# A nanobody against the helical face of a DUF465 protein

The starting design was a nanobody (VHH) that sat against a helical surface of a DUF465 domain-containing protein from Sphingomonadales. All structures and binding outcomes here came from computed predictions of the interface, and none was measured.

Target: MSQHTPNELTKIFARDREVVTRLKASDAHFARLADEYHEVNRQVHRIEAETEAASDERFETLKKQRLKLLDELTAIVSHARTAA

Starting nanobody: EVQLVESGGGLVQPGGSLTLSCAASGFTFSRFLMAWYRQAPGKKRELVAGVSLYGNTLYMDSVKGRFTISRDNAKNSVYLQMNSLRAEDTAVYYCAAEELLDTELSYWGQGTLVTVSS

Structure prediction before any mutation:
Amino acid sequence: MSQHTPNELTKIFARDREVVTRLKASDAHFARLADEYHEVNRQVHRIEAETEAASDERFETLKKQRLKLLDELTAIVSHARTAA
Amino acid sequence: EVQLVESGGGLVQPGGSLTLSCAASGFTFSRFLMAWYRQAPGKKRELVAGVSLYGNTLYMDSVKGRFTISRDNAKNSVYLQMNSLRAEDTAVYYCAAEELLDTELSYWGQGTLVTVSS
Repeated sequence: MSQHTPNELTKIFARDREVVTRLKASDAHFARLADEYHEVNRQVHRIEAETEAASDERFETLKKQRLKLLDELTAIVSHARTAA
Repeated sequence: EVQLVESGGGLVQPGGSLTLSCAASGFTFSRFLMAWYRQAPGKKRELVAGVSLYGNTLYMDSVKGRFTISRDNAKNSVYLQMNSLRAEDTAVYYCAAEELLDTELSYWGQGTLVTVSS
């Protein structure tokens, strides 16, 4: 698919790459959240690139959903970092 | 009593800068997403920028690279640094505290007017 999707988790968590890799392999809840994040982020990117139409309200909702997912992922990464 | 009090609005030339501030009280600030919305005359209110509990941010596309949202949990405050202002940025800007969208808990300030003169 696209190599240049912005807001990829690998860039956002660049300082915690090892923690993220472990969590994706060992924590099913984290893996599901990461998959949801990627799906929402792809939808946002398609709308930004104008390859998919969306109302302003739907676009805003998707961006907020992406932020919520990112915040949940950040909480898990932060906890795992201090426990490691 | 919940209060969100915006300040920092005013009249500015195109290309200029402003910093908006929002002081919050009456709720547990660190548990809320903080956001700036704006509403221009005759338009719907739109999300401009948001900052989450853990400091993650979002921006509408037209302000990316020009606006920066930040929060200071010690001061119960959220800020919007607006650079390279354009006439289309003219609007009333609202501070909002949201429990991550689609929740019953939303708080709003009264707004501060930003006018970018041409």

Numbering runs sequentially along each chain, not by an antibody scheme. The binder's CDR2 residues Ser52, Tyr54, Asn56 and Leu58 covered the target from Lys63 to Ala75. From CDR3, Glu98 formed a salt bridge with target Lys64, and Leu100 rested on target Lys68. The framework also took part: binder Tyr37 and Leu47 met target Lys64, while binder Lys44 and Asp61 paired with target Glu57 and Lys63, respectively.

## The CDR3 salt bridge and the CDR2 loop

The first design carried E98A, and predicted binding was about unchanged. Alanine gave up the salt bridge to target Lys64, and binder Tyr37 lost its hydrogen bond to that lysine. New packing elsewhere, including binder Leu101 on target Leu67, may have compensated. The starting design remained the current lead.

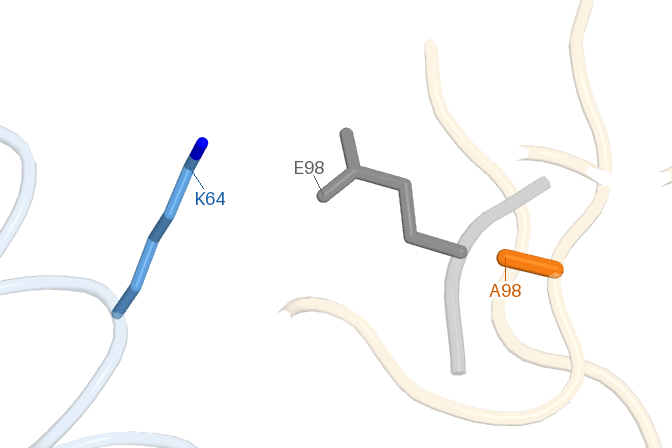
E98A beside target Lys64, with the old side chain in gray, the new one in orange and the target in blue. Dashes in these pictures mark polar contacts in a single prediction; some don't hold up in repeat predictions, and the text doesn't count them.

N56A gave a predicted loss. The asparagine had packed against target Leu70 and hydrogen-bonded to target Thr74, and with alanine there the binder could not be placed reliably. A methyl group was probably too small to cover this part of the helix.

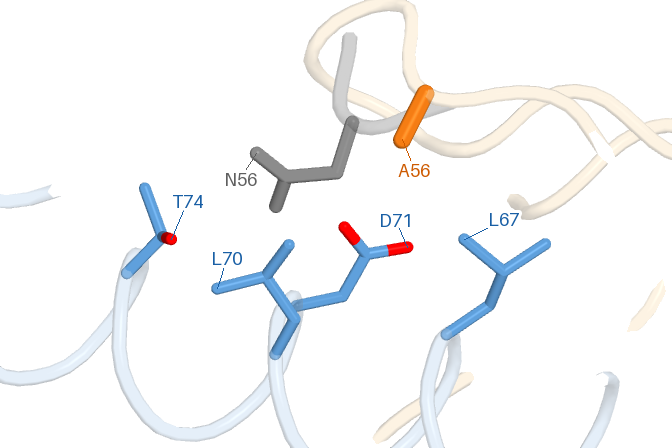
N56A with target Leu67, Leu70, Asp71 and Thr74.

With Y54F, the prediction held steady. Phenylalanine lay against target Asp71, Thr74 and Ala75 as tyrosine had, and the backbone hydrogen bond to Asp71 survived. The tyrosine hydroxyl therefore seemed dispensable.

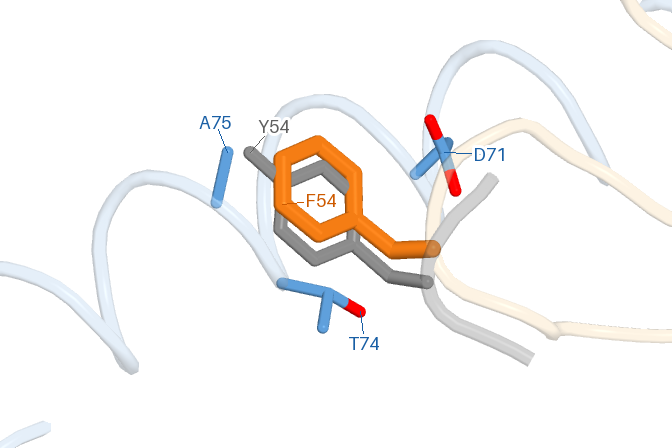
Y54F against target Asp71, Thr74 and Ala75.

E98R made the nanobody far less likely to bind, by the model. The glutamate's salt bridge to target Lys64 was gone, and no dependable pose emerged. Since alanine had been tolerated, the likelier cause was the arrival of a long, positive side chain near target Lys64 and Lys68. Reversing a charge can cost much more than removing it.

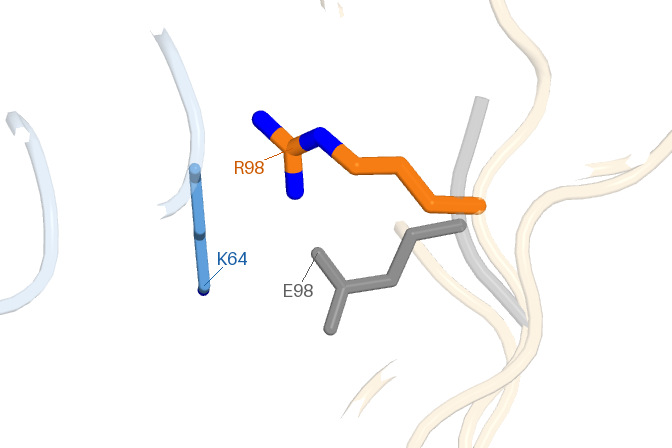
E98R near target Lys64, with the variant laid onto the earlier design's pose.

Y54N left predicted binding about level. Asparagine lost the ring's contact with target Ala75 but stayed against Asp71 and Thr74, adding a side-chain hydrogen bond to Asp71 alongside the backbone one. A polar contact could apparently stand in for some aromatic packing.

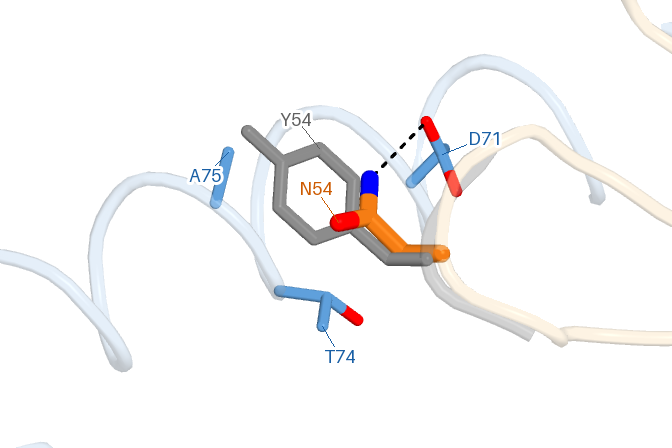
Y54N beside target Asp71, Thr74 and Ala75.

At the same position, Y54V brought a predicted loss. Tyrosine's contacts with target Asp71, Thr74 and Ala75 gave way to an uncertain placement. Losing the ring was not a sufficient explanation, given the asparagine result. Valine branches right next to the backbone, which may have disfavored the loop shape that met Asp71.

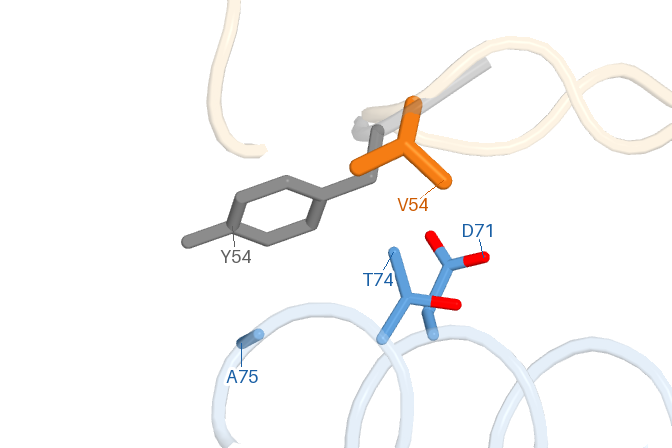
Y54V with target Asp71, Thr74 and Ala75.

The design combining S52F and L53D was less likely to bind, by the model. Binder Ser52 had nestled against target Leu67 and Asp71 and hydrogen-bonded to the aspartate, which binder Leu53 only grazed. The variant had no trustworthy pose. Phenylalanine could have crowded the helix, or the new aspartate could have repelled Asp71, but the pair did not separate these effects.

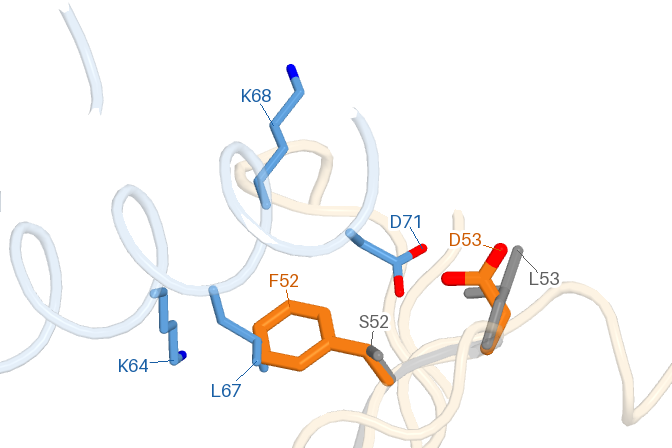
S52F and L53D laid onto the earlier design's pose, near target Lys64, Leu67, Lys68 and Asp71.

Pairing Y54N with T57S made no appreciable difference to the prediction. Asparagine again hydrogen-bonded to target Asp71, and serine, like the threonine before it, only brushed target Leu67. The resemblance to Y54N alone suggested that the threonine methyl contributed little.

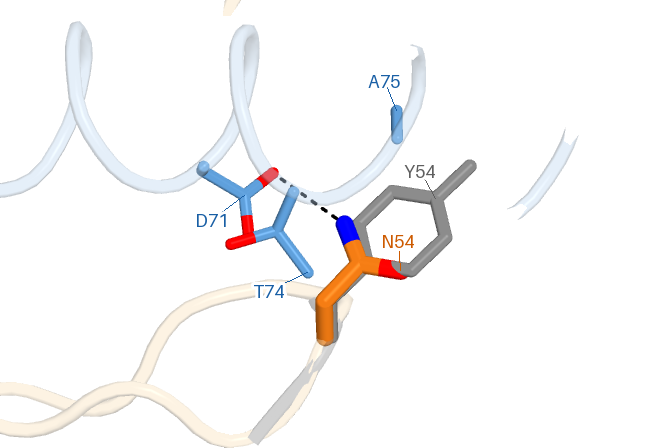
The Y54N edit with target Asp71, Thr74 and Ala75.

L53Q was about as likely to bind as the current lead, by the model. Leucine and glutamine both made only glancing contact with target Asp71, so a polar replacement had little hydrophobic packing to disturb. No edit had been carried forward so far.

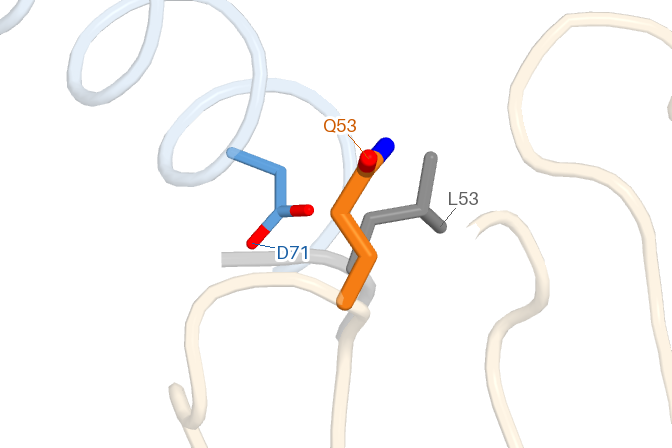
L53Q next to target Asp71.

L53P produced a predicted gain, and this design became the current lead. Proline skimmed target Asp71 much as leucine had, so the contacts did not explain the result. Its ring restricts backbone rotation, and it may have held CDR2 in a shape that presented the neighboring Ser52 and Tyr54 well.

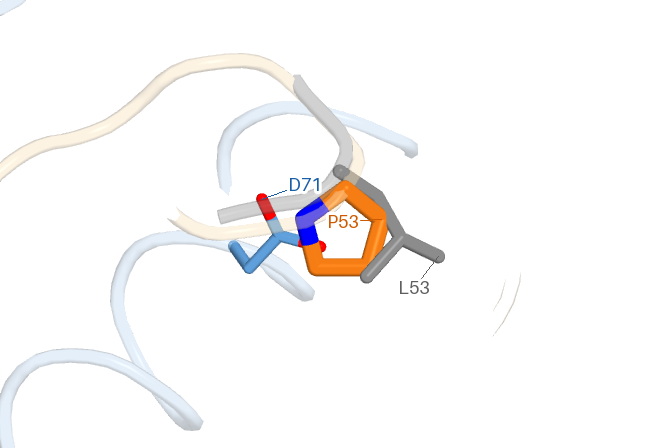
L53P next to target Asp71.

## Around target Lys63 and Lys68

Y59Q and D102S together gave a predicted gain, and both joined Pro53 in the current lead. Binder Gln59 made a backbone hydrogen bond to target Lys63, which Tyr59 had scarcely touched in the L53P design. Binder Ser102 lightly met target Lys68, whereas Asp102 had lacked a stable contact.

Elsewhere, binder Met60 settled against target Phe59 and Lys63, and binder Glu98 added a salt bridge to target Lys68, although binder Asn56 lost a hydrogen bond to target Asp71. This suggested a small reseating of the interface, for which neither edit could be credited alone.

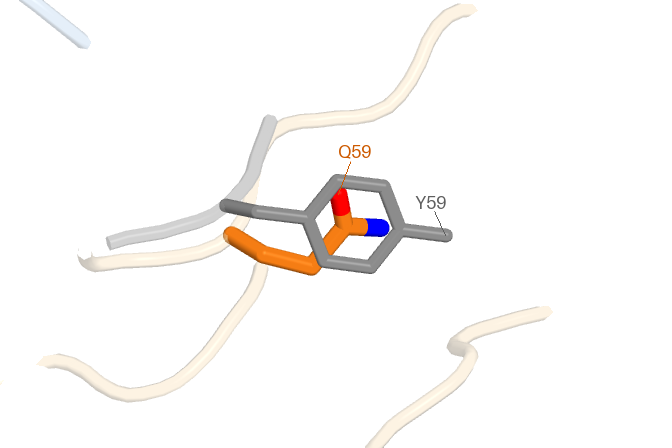
The Y59Q edit, with no target residue close enough to be drawn.

## CDR2 against target Leu67, Asp71 and Thr74

S52Y caused a large predicted loss. Serine had fitted against target Leu67 while hydrogen-bonding to Asp71, and the tyrosine variant found no convincing placement. Tyrosine also has a hydroxyl, but carries it at the far end of a ring for which there was probably no room.

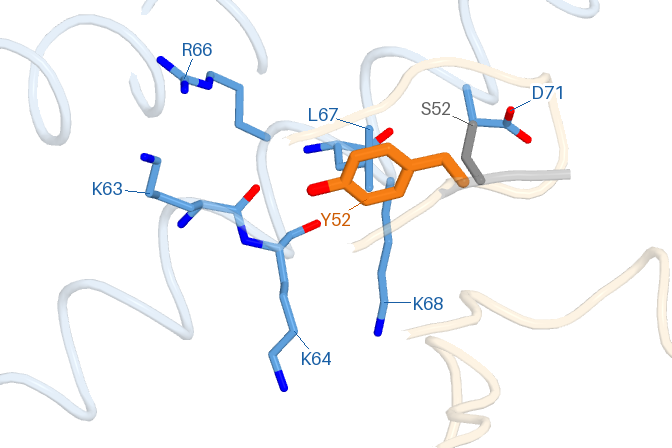
S52Y laid onto the earlier design's pose, among target residues including Lys64, Leu67, Lys68 and Asp71.

By the model, S52R was also far less likely to bind. Arginine could in principle have paired with target Asp71, yet no reliable pose replaced the serine's close fit. Together with the tyrosine and phenylalanine variants, this pointed to a size limit that a complementary charge could not overcome.

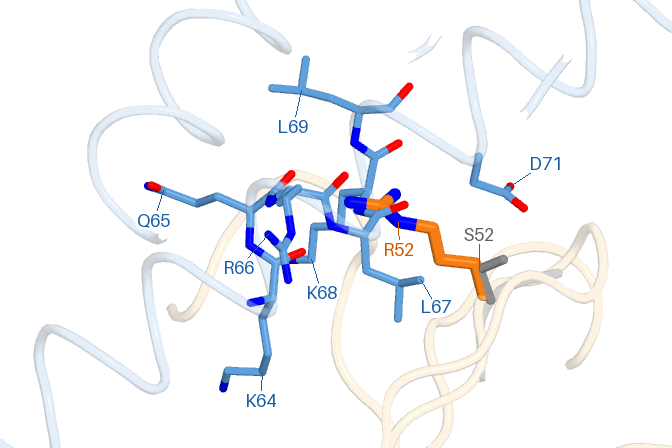
S52R laid onto the earlier design's pose, with target residues including Lys64, Leu67, Lys68 and Asp71.

Combining P53L with Y54F led to a large predicted loss. In the current lead, binder Pro53 packed against target Asp71, while the restored leucine hardly reached it. Phenylalanine kept the tyrosine's contacts. The earlier single edits made removal of proline the stronger suspect, but so small a change in contacts did not account for the size of the loss.

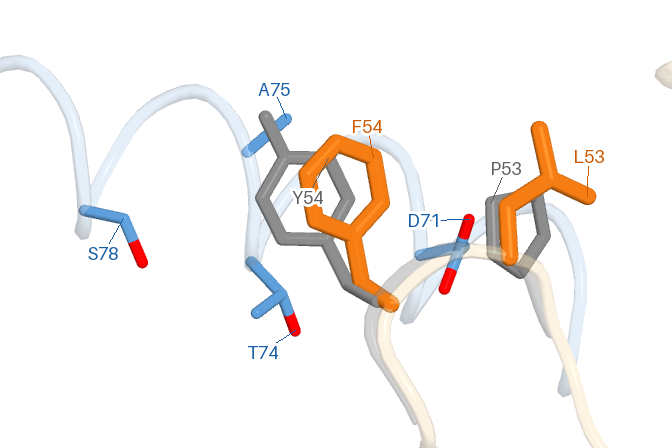
P53L and Y54F with target Asp71, Thr74, Ala75 and Ser78.

N56R came out as a predicted loss. Arginine preserved both the packing on target Leu70 and the hydrogen bond to Thr74, but binder Gln59 lost its backbone hydrogen bond to target Lys63. The local contacts offered no explanation, though the longer side chain may have shifted the loop.

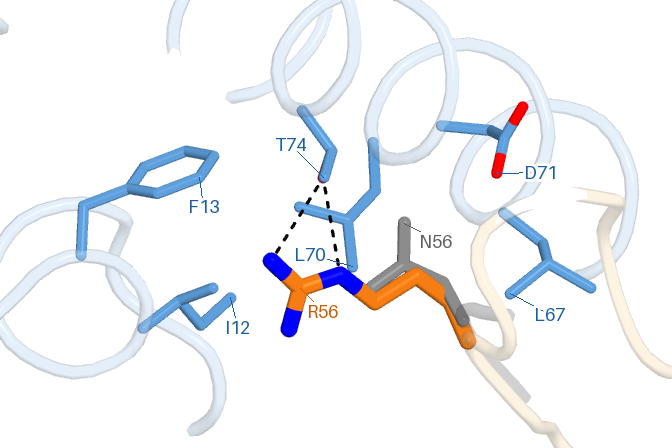
N56R among target Ile12, Phe13, Leu67, Leu70, Asp71 and Thr74.

The design with Y54R and N56K roughly tied with the current lead in predicted binding and was not kept. Binder Arg54 retained the backbone hydrogen bond to target Asp71 and added a salt bridge to it. Binder Lys56 lay along target Leu67, Leu70 and Thr74 without asparagine's hydrogen bond. The bond from binder Gln59 to target Lys63 disappeared again, so its absence did not always mean a loss. The new charge pair may have offset what was given up.

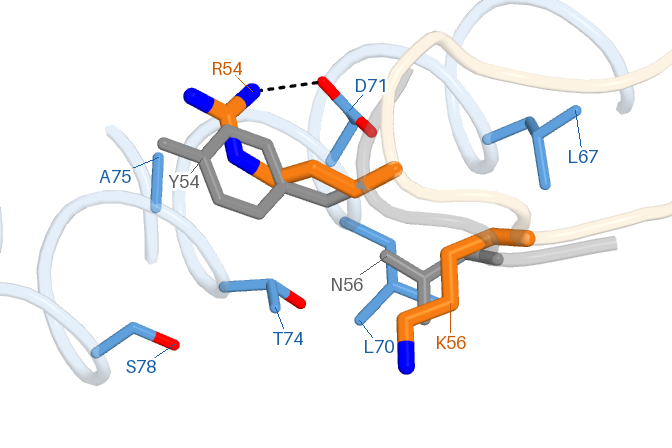
Y54R and N56K with target Leu67, Leu70, Asp71, Thr74, Ala75 and Ser78.

P53V left the nanobody less likely to bind, by the model. Valine exchanged proline's packing on target Asp71 for a backbone hydrogen bond, and binder Asn56 and Leu100 also gained contact with that aspartate. However, binder Glu46 came close to the similarly charged target Glu60. That repulsion, or a looser loop, may have outweighed the added contacts.

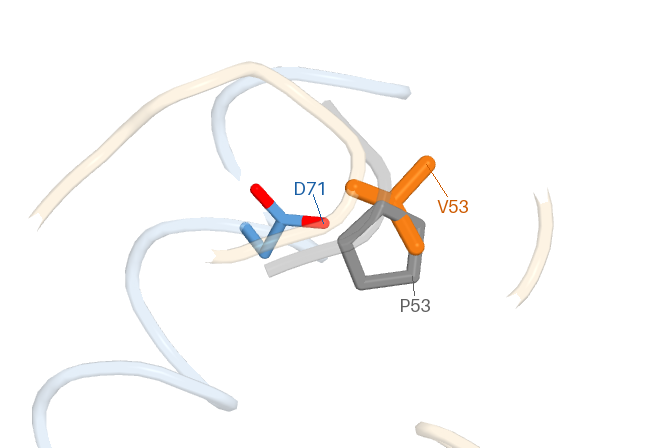
P53V beside target Asp71.

## CDR3 near target Lys64, and CDR2 near target Asp71

L105P yielded a predicted gain and was carried into the current lead. Binder Leu105 had made no lasting contact, and proline only just reached target Lys64. Nearby, binder Thr103 gained a backbone hydrogen bond to that lysine, while binder Leu100 came off target Lys68. The proline probably acted indirectly, shaping CDR3 so that its backbone could meet the lysine.

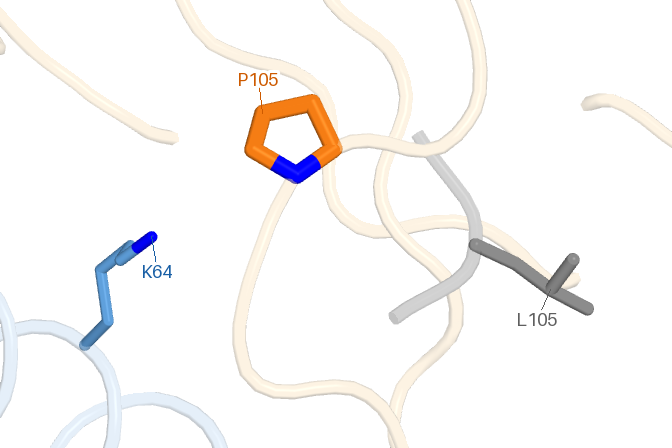
L105P near target Lys64, with the old binder laid onto the new pose.

For P53V with Y54L, the result was a predicted loss. Valine again replaced proline's packing with a backbone hydrogen bond to target Asp71, and leucine kept the tyrosine's contacts except for target Ala75. Binder Ser52 stopped packing on Asp71, and binder Asn56 switched its hydrogen bond from target Thr74 to Asp71. Because P53V had been unfavorable alone, leucine's share remained unclear.

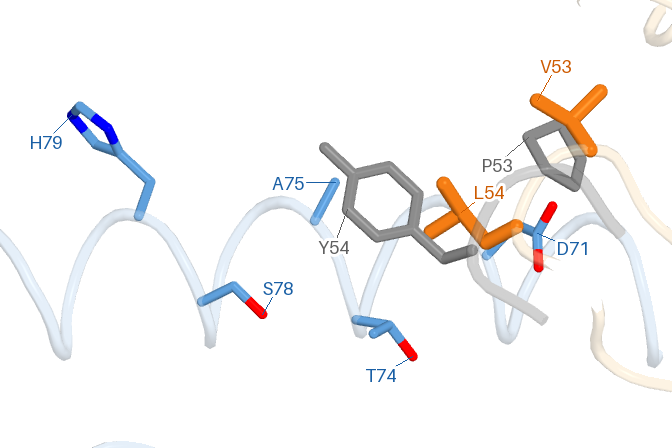
P53V and Y54L with target Asp71, Thr74, Ala75, Ser78 and His79.

## The whole interface

The best design overall carried L53P, Y59Q, D102S and L105P. By the model, it was far more likely to bind than the starting design, and its interface was predicted with confidence.

Final nanobody: EVQLVESGGGLVQPGGSLTLSCAASGFTFSRFLMAWYRQAPGKKRELVAGVSPYGNTLQMDSVKGRFTISRDNAKNSVYLQMNSLRAEDTAVYYCAAEELLSTEPSYWGQGTLVTVSS

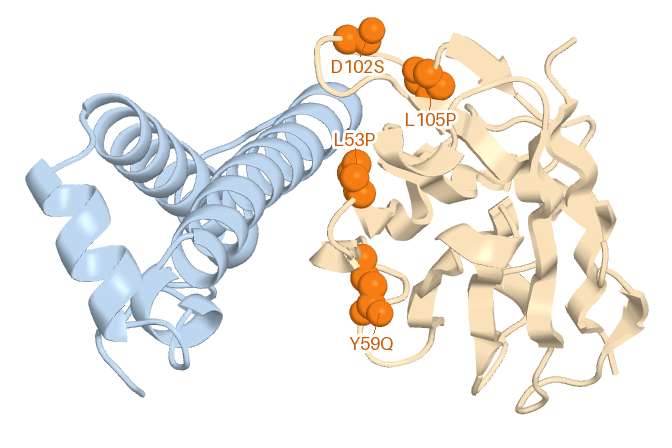
The final complex, with the target in pale blue, the binder in pale orange and the side chains that differ from the start as orange spheres.

The predictions favored a binder whose CDR2 fitted closely around target Leu67, Leu70, Asp71 and Thr74. That meant a small hydrogen-bonding serine at binder position 52, proline at 53 and preferably asparagine at 56. Position 54 was more permissive, accepting tyrosine, phenylalanine or asparagine, each with a backbone hydrogen bond to target Asp71.

Target Lys63, Lys64 and Lys68 were best met by acidic side chains and backbone hydrogen bonds. Binder Asp61 and Glu98 supplied the charges, while Gln59, Ser102 and Thr103 supplied the backbone contacts, with Pro105 probably shaping CDR3. Binder Leu33, Tyr37, Lys44, Leu47, Leu58 and Met60 completed the modelled interface, although these, like Asp61 and Thr103, were never varied.

The changes to avoid in the binder, according to the predictions, were bulk at 52, replacing the proline at 53, valine at 54, alanine or arginine at 56, and a positively charged arginine at 98 facing the target's lysines.